Interviewer: A phenylalanine lies exposed on a helix of our target, an ECF-subfamily RNA polymerase sigma-70 factor from Cyclobacteriaceae, with aromatic and charged neighbours around it.

The target reads: MGNRNQSPNQSTVFDQKTYRKFFEVHFNSVYKRIFFLLNNQEEAEELTQDIFIRIWNRREELSQVENWNAYLLKAATFKAIDYRRKKNDNFVYNDQLDFADEDQDEINQSTEEDRLHLLKKQIDSLPDRCQTIFKLNRYEQMSYADIAKTLDISPKTVENQIGKALKILRKNLLPQLFFGLLQIFH

The starting antibody Fv reads: VH: QVQLLESGGGLVQPGGSLRLSCAASGFSVSRHVMSWVRQAPGKGLEWVSGIYAVLGFTYYADSVKGRFTISRDNSKNTLYLQMNSLRAEDTAVYYCARLEFFEGGTSALAYWGQGTLVTVSS VL: QSVLTQPPSASGTPGQRVTISCSGSSSNIGIYGASWYQQLPGTAPKLLIYKNDERLSGVPDRFSGSKSGTSASLAISGLQSEDEADYYCSAYYGSPFRAVFGGGTKLTVL

A model of the two together, with the target as the first chain:
């Protein structure tokens, strides 16, 4: 007969002390994932808080979580995607880059540091879905299969979104920057 | 446009109490990690206390734990430091500071007030 | 008493390069990295360097930072008279929200 431990596993059901330690252990990885996807300090901080507040409020429901690292990275990724989608619903976005001519003049006369800044700016200007998937693949070096599992989408959708991102970047970057991008991130 | 203005410093006897205030403008104290840092005359900086954003977790240096309480009033956008059982070694300029998170998850105290002087003396 | 150790003073002449060390541990700088603050006389501290080597916007490029294991270093090249100040390293310890400061280094420009 099992003992009176009908409650969930004590290591998975938070009280204030264990939740505080959990928060301190996991804050940086969640913040880092969201910042990587949104490239905005205040948004990343706010969404990180929302994730942890939600976990506290749902702590009894979440006693079934087997792998907190995987759960939190998935939660961070979805939170960032959902936030960006809501932001774009309030803002018209064109797939064409709005500043390509001006940026080309700067690239022709700039240092390598300036070129890397413009590359990052071009990546951050990608449409939401393909930007997110591109960053997960290239910055976090996640496979298409891992991205598909994380986002609950098909690997074919991941492939299509990577292709869309690369097509946009190929149009808008000098060839040297584009091919450097492919090599730097694998 | 981020501004922090400390007040409430003054002269107090050992064993006394004092409450410092930090009025914030240009941001919401409830959404940021806020800290108190002190500097005794002619001495270095000592981190005193911090409060995490919406979650409200509080942190204290060992030198003040049990005597000082950090809090905030979100409706007044103001951070507080309640100082009890004051000692001569608590004499310092007290700064209010806001922590920033940067790329890669690192953080540092990016915004500081000008400080308020607390003197604990007979 | 700080878990981060800095020399109490440093000096140099205009145009020289000066370095200020900060010795920490695996539980602070080793995990969280280091940041650096400048404090001019009579003023509040000002953040210079975060994430070991990242300059805050507006900080001259003659200020640079580095980390090696559990130690951090601030370098000031092309020393100028206005660089005369107190310099503090800082890191988090035990939590990403619980900070510690070094004892400070008074830099004198001769």
């Amino acid at each position: 007969m099992g003992n009176r431990n009908q409650s969930p596993n004590q290591s998975t059901v938070f009280d204030q002390k264990t939740y505080r330690k959990f928060f301190e252990v996991h804050f940086n990885s969640v913040y880092k994932r969201i910042f990587f996807l949104l490239n905005n300090q205040e948004e990343a901080e706010e969404l990180t808080q929302d994730i942890f507040i939600r976990i506290w409020n749902r702590r009894e429901e979440l006693s079934q979580v087997e792998n907190w690292n995987a759960y939190l990275l998935k939660a961070a990724t979805f939170k960032a995607i959902d936030y960006r989608r809501k932001k774009n619903d309030n803002f018209v976005y064109n797939d064409q880059l709005d500043f390509a001519d001006e940026d080309q003049d700067e690239i022709n006369q700039s240092t390598e540091e300036d070129r890397l800044h413009l590359l990052k700016k071009q990546i951050d200007s990608l449409p939401d879905r393909c930007q997110t998937i591109f960053k997960l693949n290239r910055y976090e070096q996640m496979s298409y299969a891992d991205i598909a599992k994380t986002l609950d989408i098909s690997p074919k959708t991941v492939e299509n979104q990577i292709g869309k991102a690369l097509k946009i970047l190929r149009k808008n970057l000098l060839p040297q920057l584009f091919f450097g991008l492919l090599q730097i991130f694998h | 446009q981020v501004q922090l203005l400390e007040s409430g410093g003054g002269l107090v006897q050992p064993g006394g109490s004092l409450r410092l205030s930090c009025a914030a403008s240009g941001f919401s104290v409830s959404r940021h990690v806020m800290s108190w840092v002190r500097q005794a005359p002619g001495k270095g900086l000592e981190w005193v206390s911090g409060i995490y954003a919406v979650l409200g977790f509080t942190y204290y240096a060992d030198s003040v734990k049990g005597r000082f309480t950090i809090s905030r009033d979100n409706s007044k956008n103001t951070l507080y430091l309640q100082m009890n059982s004051l000692r001569a070694e608590d004499t310092a300029v007290y700064y209010c500071a806001r922590l920033e998170f940067f790329e890669g998850g690192t953080s540092a105290l990016a915004y500081w007030g000008q400080g308020t002087l607390v003197t604990v003396s007979s | 008493q700080s878990v981060l150790t800095q020399p109490p003073s440093a000096s140099g002449t205009p145009g020289q390069r000066v370095t200020i060390s900060c010795s920490g541990s695996s539980s602070n700088i080793g995990i969280y990295g280091a940041s650096w603050y400048q404090q001019l006389p009579g003023t509040a501290p000002k953040l210079l360097i975060y994430k070991n080597d990242e300059r805050l916007s507006g900080v001259p490029d003659r200020f640079s930072g580095s980390k090696s294991g559990t130690s951090a270093s601030l370098a000031i090249s092309g020393l100028q008279s206005e660089d005369e100040a107190d310099y503090y390293c800082s890191a988090y310890y035990g939590s990403p929200f619980r900070a510690v400061f070094g004892g400070g280094t008074k830099l004198t420009v001769l």

How should I take your answers?

Designer: Every structure and binding outcome here is a computer prediction, not a measurement. That phenylalanine is the target's Phe23. Residues marked HC or LC belong to the antibody's heavy or light chain, numbered sequentially; unmarked ones are the target's. Each mutant is compared with the template, the best design so far.

Interviewer: HC Phe57 rests against Tyr19, Arg20 and Phe23, and the HC Thr58 backbone hydrogen-bonds to Arg20. Do alanine in place of HC Phe57 and glutamine in place of HC Thr58 do anything to binding at all?

Designer: Yes, they greatly weaken predicted binding, and no reliable complex emerges. Losing the ring's broad surface is a plausible cause, though both replacements come together.

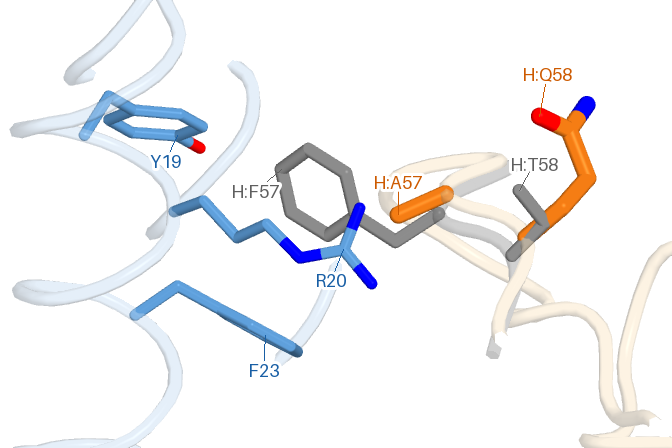
Alanine in place of HC Phe57 and glutamine in place of HC Thr58, overlaid on the template's pose near Tyr19, Arg20 and Phe23 (old side chains gray, new orange, target blue). In every panel, a dashed line is a polar contact in that particular model; the text follows the consensus of the predictions, so the two can differ.

Interviewer: Does asparagine in place of HC Thr58, at that backbone link to Arg20, compromise recognition?

Designer: No, predicted recognition improves, making this the template. The link persists, while HC Arg31 and HC Tyr52 gain hydrogen bonds to Gln49, and HC Glu100 to Gln41. Some other contacts lapse, so the benefit may be an indirect resettling of the loops.

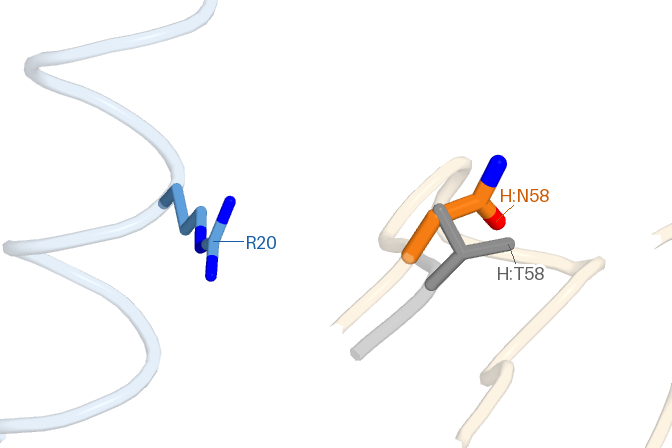
Asparagine in place of HC Thr58, with Arg20.

Interviewer: HC Tyr52 touches Phe23 and hydrogen-bonds to Gln49; LC Pro96 has no steady partner. Would phenylalanine in place of HC Tyr52 and tryptophan in place of LC Pro96 leave the antibody binding any differently?

Designer: Yes, far more weakly, by prediction. The tryptophan reaches Phe27, Asn28 and the Glu24 backbone, but the phenylalanine keeps only Phe23. The missing hydroxyl or the bulky newcomer could be responsible.

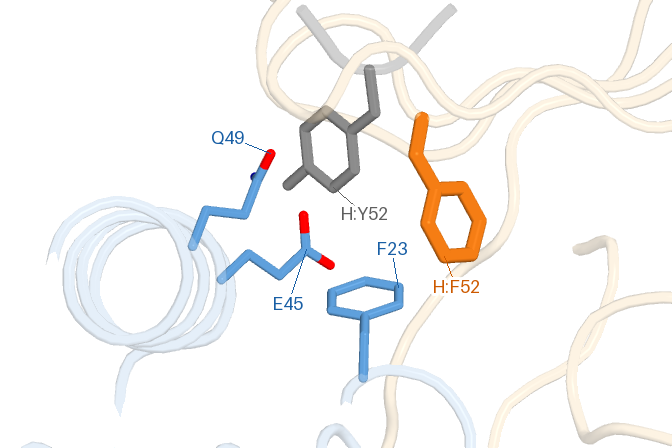
Phenylalanine in place of HC Tyr52, with Phe23, Glu45 and Gln49.

Interviewer: HC Leu55 nestles against Phe23, Phe52 and Ile53, and LC Phe97 against Phe23. Should I expect isoleucine in place of HC Leu55 and leucine in place of LC Phe97 to leave binding intact, or change it?

Designer: Expect a large change for the worse. Both still touch Phe23, but the isoleucine loses Phe52. Shape probably matters here as well as hydrophobicity.

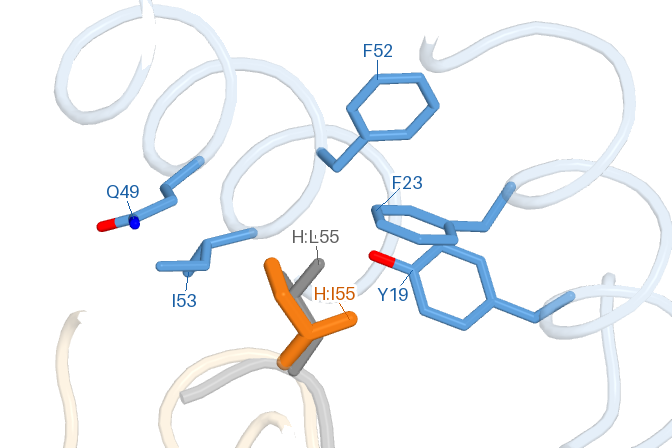
Isoleucine in place of HC Leu55, with Phe23, Phe52 and Ile53.

Interviewer: HC Val54 leans on Gln49 and Ile53. Would glycine in place of HC Val54 make a stronger or weaker candidate?

Designer: Much weaker, the prediction suggests. Glycine hardly reaches either residue, and HC Arg31 and HC Tyr52 lose their hydrogen bonds to Gln49. In this template, valine may steady that network.

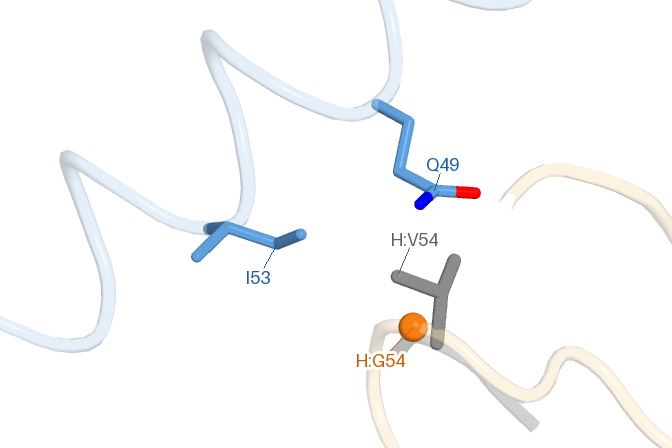
Glycine in place of HC Val54, with Gln49 and Ile53.

Interviewer: HC Arg31 holds Gln49 through both backbone and side chain. Does glycine in place of HC Arg31 do anything to binding?

Designer: Yes, it sharply weakens modelled binding. Only the backbone hydrogen bond survives, suggesting that the long side chain's packing and hydrogen bonding matter.

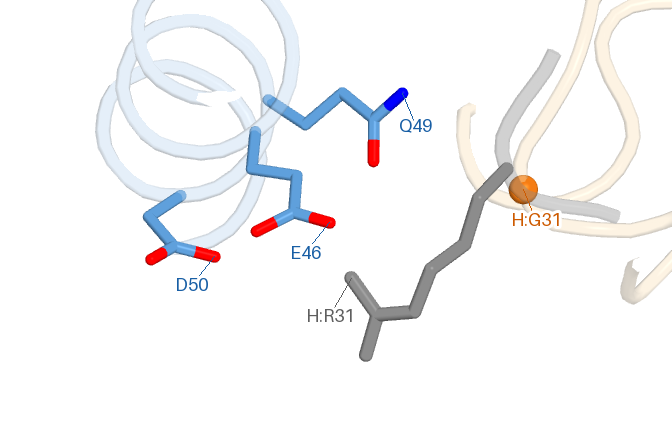
Glycine in place of HC Arg31, with Glu46, Gln49 and Asp50.

Interviewer: HC Phe102 grazes Tyr31 and Gln41; HC Gly105 grazes Asn28, Tyr31 and Lys32. Do isoleucine in place of HC Phe102 and asparagine in place of HC Gly105 compromise recognition?

Designer: Yes, predicted recognition suffers. The isoleucine stays peripheral and the asparagine hydrogen-bonds to Asn28, but HC Glu103 leaves Phe35 and LC Ser95 leaves Glu24. The new bond apparently doesn't repay the disturbance.

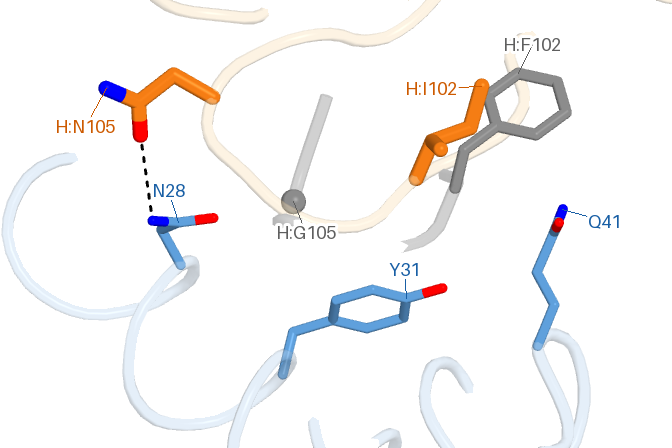
Isoleucine in place of HC Phe102 and asparagine in place of HC Gly105, with Asn28, Tyr31 and Gln41, the template overlaid on the new pose.

Interviewer: LC Phe97 sits against Phe23. Would aspartate in place of LC Phe97 leave the antibody binding any differently?

Designer: Yes, it is predicted to bind far more weakly, with no dependable pose. A short carboxylate probably covers that ring poorly, and Glu24 nearby could repel it.

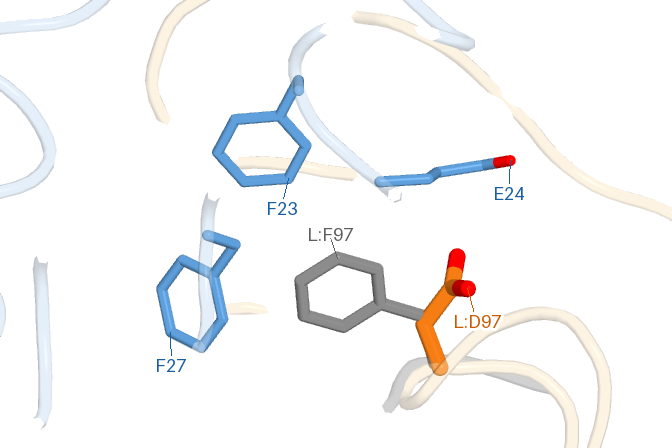
Aspartate in place of LC Phe97, overlaid on the template's pose near Phe23, Glu24 and Phe27.

Interviewer: HC Phe57 covers Tyr19, Arg20 and Phe23, while HC Phe102 skims Tyr31 and Gln41. Should tyrosine in place of HC Phe57 and aspartate in place of HC Phe102 leave binding intact, or change it?

Designer: They change predicted binding greatly, for the worse. Both add polarity, but without a trustworthy pose I can't apportion the damage.

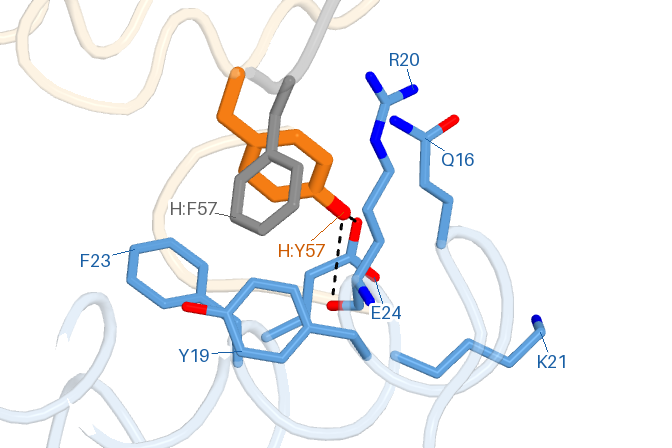
Tyrosine in place of HC Phe57, with Tyr19, Arg20 and Phe23.

Interviewer: HC His32 only brushes Glu45, and HC Glu100 hydrogen-bonds to Gln41. Would arginine in place of HC His32 and glutamine in place of HC Glu100 make a stronger or weaker candidate?

Designer: Stronger, the model indicates, and this becomes the template. The arginine forms salt bridges with Glu42, Glu45 and Glu46, the glutamine keeps Gln41, and HC Arg98 now pairs with Glu42. Adding positive charge while removing negative charge probably suits this acidic patch, though neither replacement is isolated.

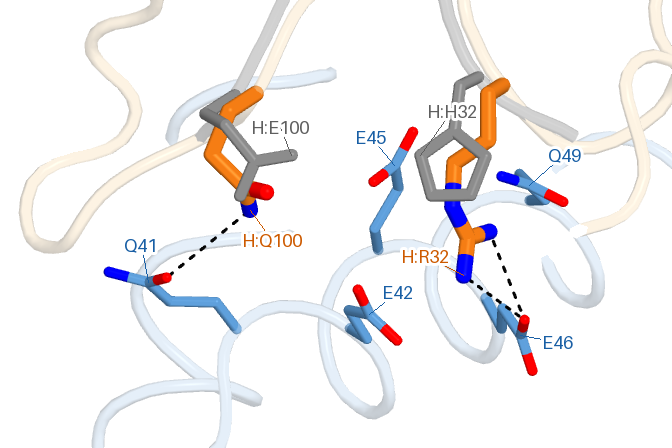
Arginine in place of HC His32 and glutamine in place of HC Glu100, with Gln41, Glu42, Glu45 and Glu46.

Interviewer: HC Leu55 contacts Phe23 and Ile53; HC Phe101 lies against Phe27, Tyr31 and Glu45. Do aspartate in place of HC Leu55 and methionine in place of HC Phe101 affect binding at all?

Designer: Yes, they severely weaken predicted binding, leaving no credible arrangement. Burying a charge against hydrophobic residues is likely costly, and methionine lacks the flat ring that fitted among the aromatics.

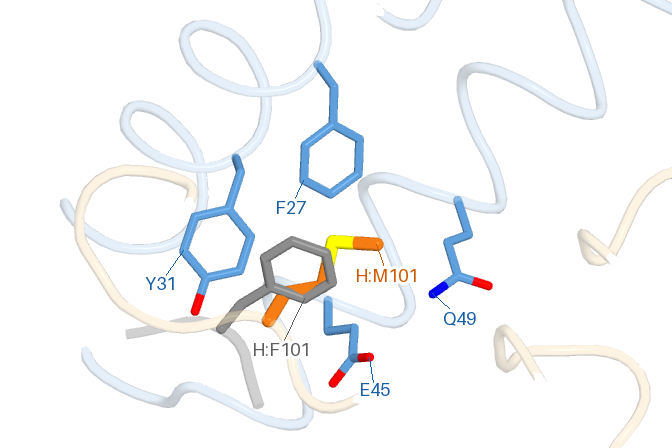
Methionine in place of HC Phe101, with Phe27, Tyr31 and Glu45.

Interviewer: HC Phe57 spans Tyr19, Arg20 and Phe23; HC Tyr59 touches Arg20 and hydrogen-bonds to Glu24. Do leucine in place of HC Phe57 and arginine in place of HC Tyr59 compromise recognition?

Designer: Yes, modelled recognition declines. Leucine keeps the same partners. The arginine pairs with Glu24 but crowds the like-charged Arg20, which may offset that gain, and HC Arg32 loses its bridge to Glu45.

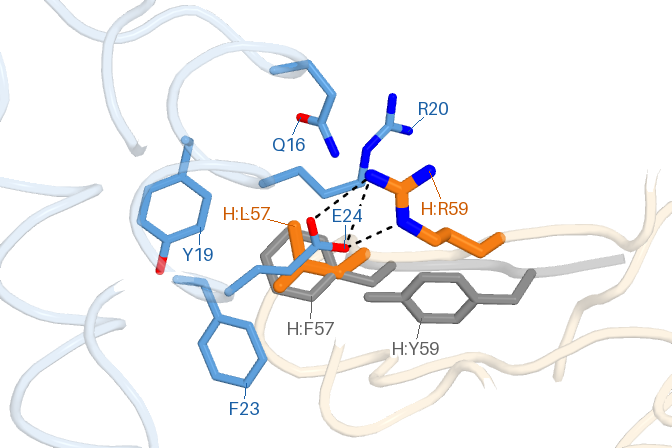
Leucine in place of HC Phe57 and arginine in place of HC Tyr59, with Tyr19, Arg20, Phe23 and Glu24.

Interviewer: Beside that same HC Phe57 ring, the HC Asn58 backbone holds Arg20. Would glutamate in place of HC Phe57 and valine in place of HC Asn58 make the antibody bind any differently?

Designer: Yes, far more weakly in the prediction, with no convincing pose. Glutamate might attract Arg20, but probably makes a poor cover for Tyr19 and Phe23. The valine's share is unknown.

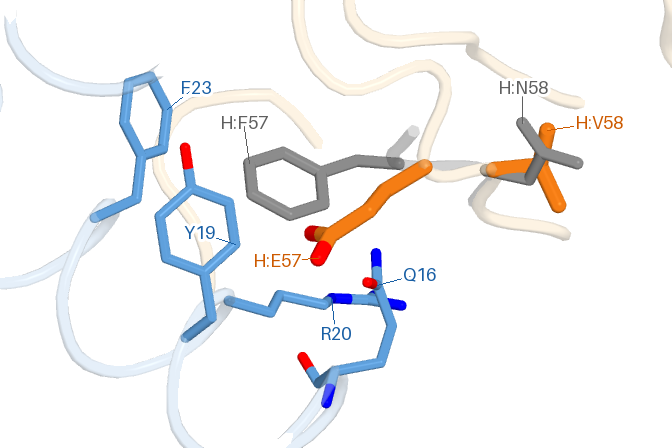
Glutamate in place of HC Phe57 and valine in place of HC Asn58, overlaid on the template's pose near Tyr19, Arg20 and Phe23.

Interviewer: HC Leu55 and HC Phe57 both press on Phe23. Should isoleucine in place of HC Leu55 and tyrosine in place of HC Phe57 leave binding intact, or change it?

Designer: They change predicted binding for the worse. The isoleucine touches Tyr19 and Phe23 but loses Ile53, and the tyrosine retains only Arg20. Even close relatives seem to fit this surface less snugly.

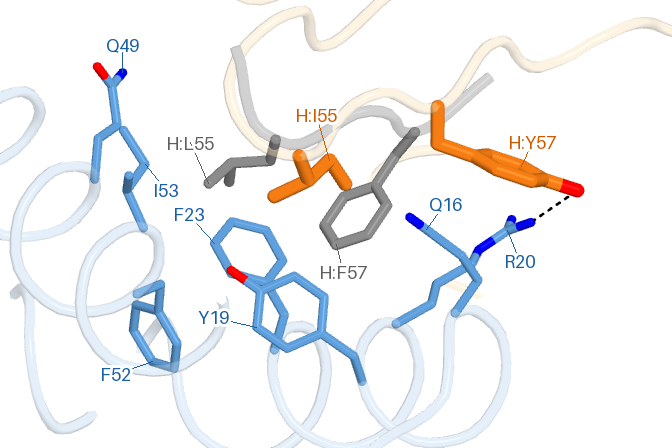
Isoleucine in place of HC Leu55 and tyrosine in place of HC Phe57, with Tyr19, Arg20, Phe23 and Ile53.

Interviewer: At those same Phe23 contacts, would glycine in place of HC Leu55 and aspartate in place of HC Phe57 make a stronger or weaker candidate?

Designer: Much weaker, it seems from the model, which finds no reliable pose. Presumably too little nonpolar surface remains to cover the patch.

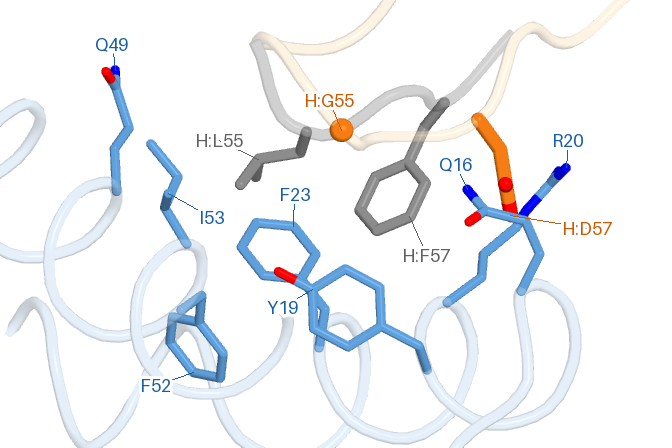
Glycine in place of HC Leu55 and aspartate in place of HC Phe57, overlaid on the template's pose near Tyr19, Phe23 and Ile53.

Interviewer: HC Arg32 bridges to Glu42, Glu45 and Glu46. Does lysine in place of HC Arg32 do anything to binding?

Designer: Not really, it's predicted to be about neutral, so the template stays. Lysine keeps Glu42 and Glu45 while losing Glu46. Positive charge seems to matter more than which side chain delivers it.

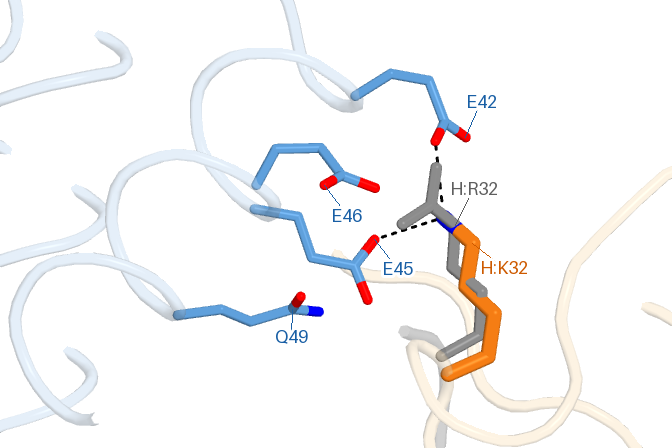
Lysine in place of HC Arg32, with Glu42, Glu45 and Glu46.

Interviewer: HC Val54 meets Gln49 and Ile53, and the HC Asn58 backbone meets Arg20. Do glycine in place of HC Val54 and threonine in place of HC Asn58 compromise recognition?

Designer: No, predicted recognition improves, giving a new template. Threonine keeps the Arg20 link, and glycine makes little contact. The HC Ser30 backbone takes over from that of HC Arg31 at Gln49, HC Arg32 settles against Glu42, and HC Tyr52 trades hydrogen bonds for contact with Phe27. Each replacement reverses an earlier preference, so context evidently matters; the contacts don't fully explain why.

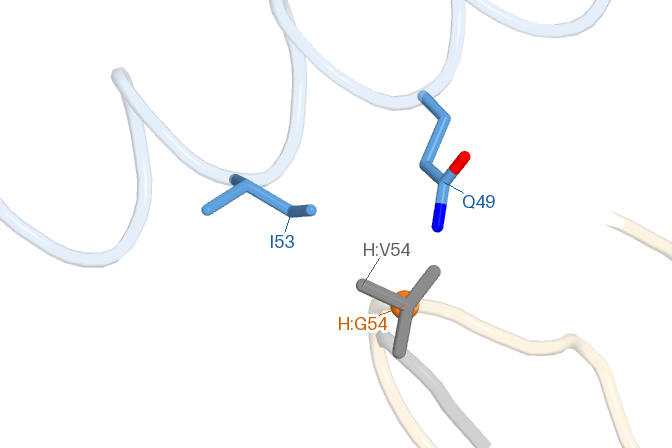
Glycine in place of HC Val54, with Gln49 and Ile53.

Interviewer: Which design comes out best overall?

Designer: That one, predicted to bind far better than the start. It carries HC Arg32, HC Gly54 and HC Gln100, with the original HC Thr58 restored.

It reads: VH: QVQLLESGGGLVQPGGSLRLSCAASGFSVSRRVMSWVRQAPGKGLEWVSGIYAGLGFTYYADSVKGRFTISRDNSKNTLYLQMNSLRAEDTAVYYCARLQFFEGGTSALAYWGQGTLVTVSS VL: QSVLTQPPSASGTPGQRVTISCSGSSSNIGIYGASWYQQLPGTAPKLLIYKNDERLSGVPDRFSGSKSGTSASLAISGLQSEDEADYYCSAYYGSPFRAVFGGGTKLTVL

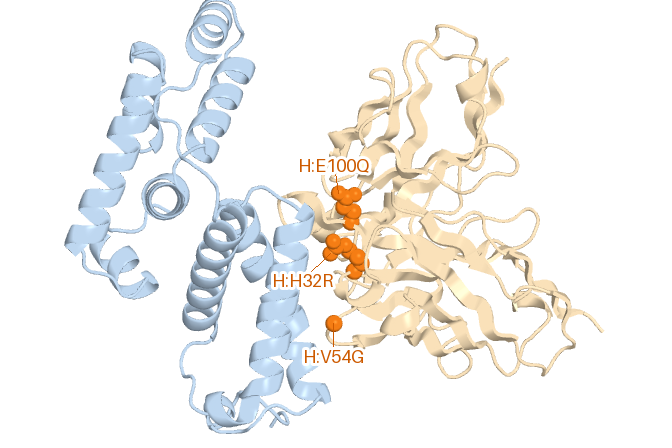
The final complex, target pale blue and antibody pale orange, with side chains that differ from the start as orange spheres.

Interviewer: So what does this target want from a binder?

Designer: The predictions favor well-fitted hydrophobic cover around Phe23, from HC Tyr52, HC Leu55, HC Phe57 and LC Phe97, with HC Phe101 against Phe27 and Tyr31. They favor arginine or lysine at HC position 32, facing Glu42 and Glu45, accompanied by neutral HC Gln100 at Gln41. HC Arg31 should keep its long side chain against Gln49, and HC Tyr59 suits the mixed charges of Arg20 and Glu24.

They disfavor acidic or tiny side chains against the Phe23 patch, and even conservative replacements there fare poorly in the pairs tried. Extra positive charge beside Arg20 looks risky. HC positions 54 and 58 are best judged together with their surroundings.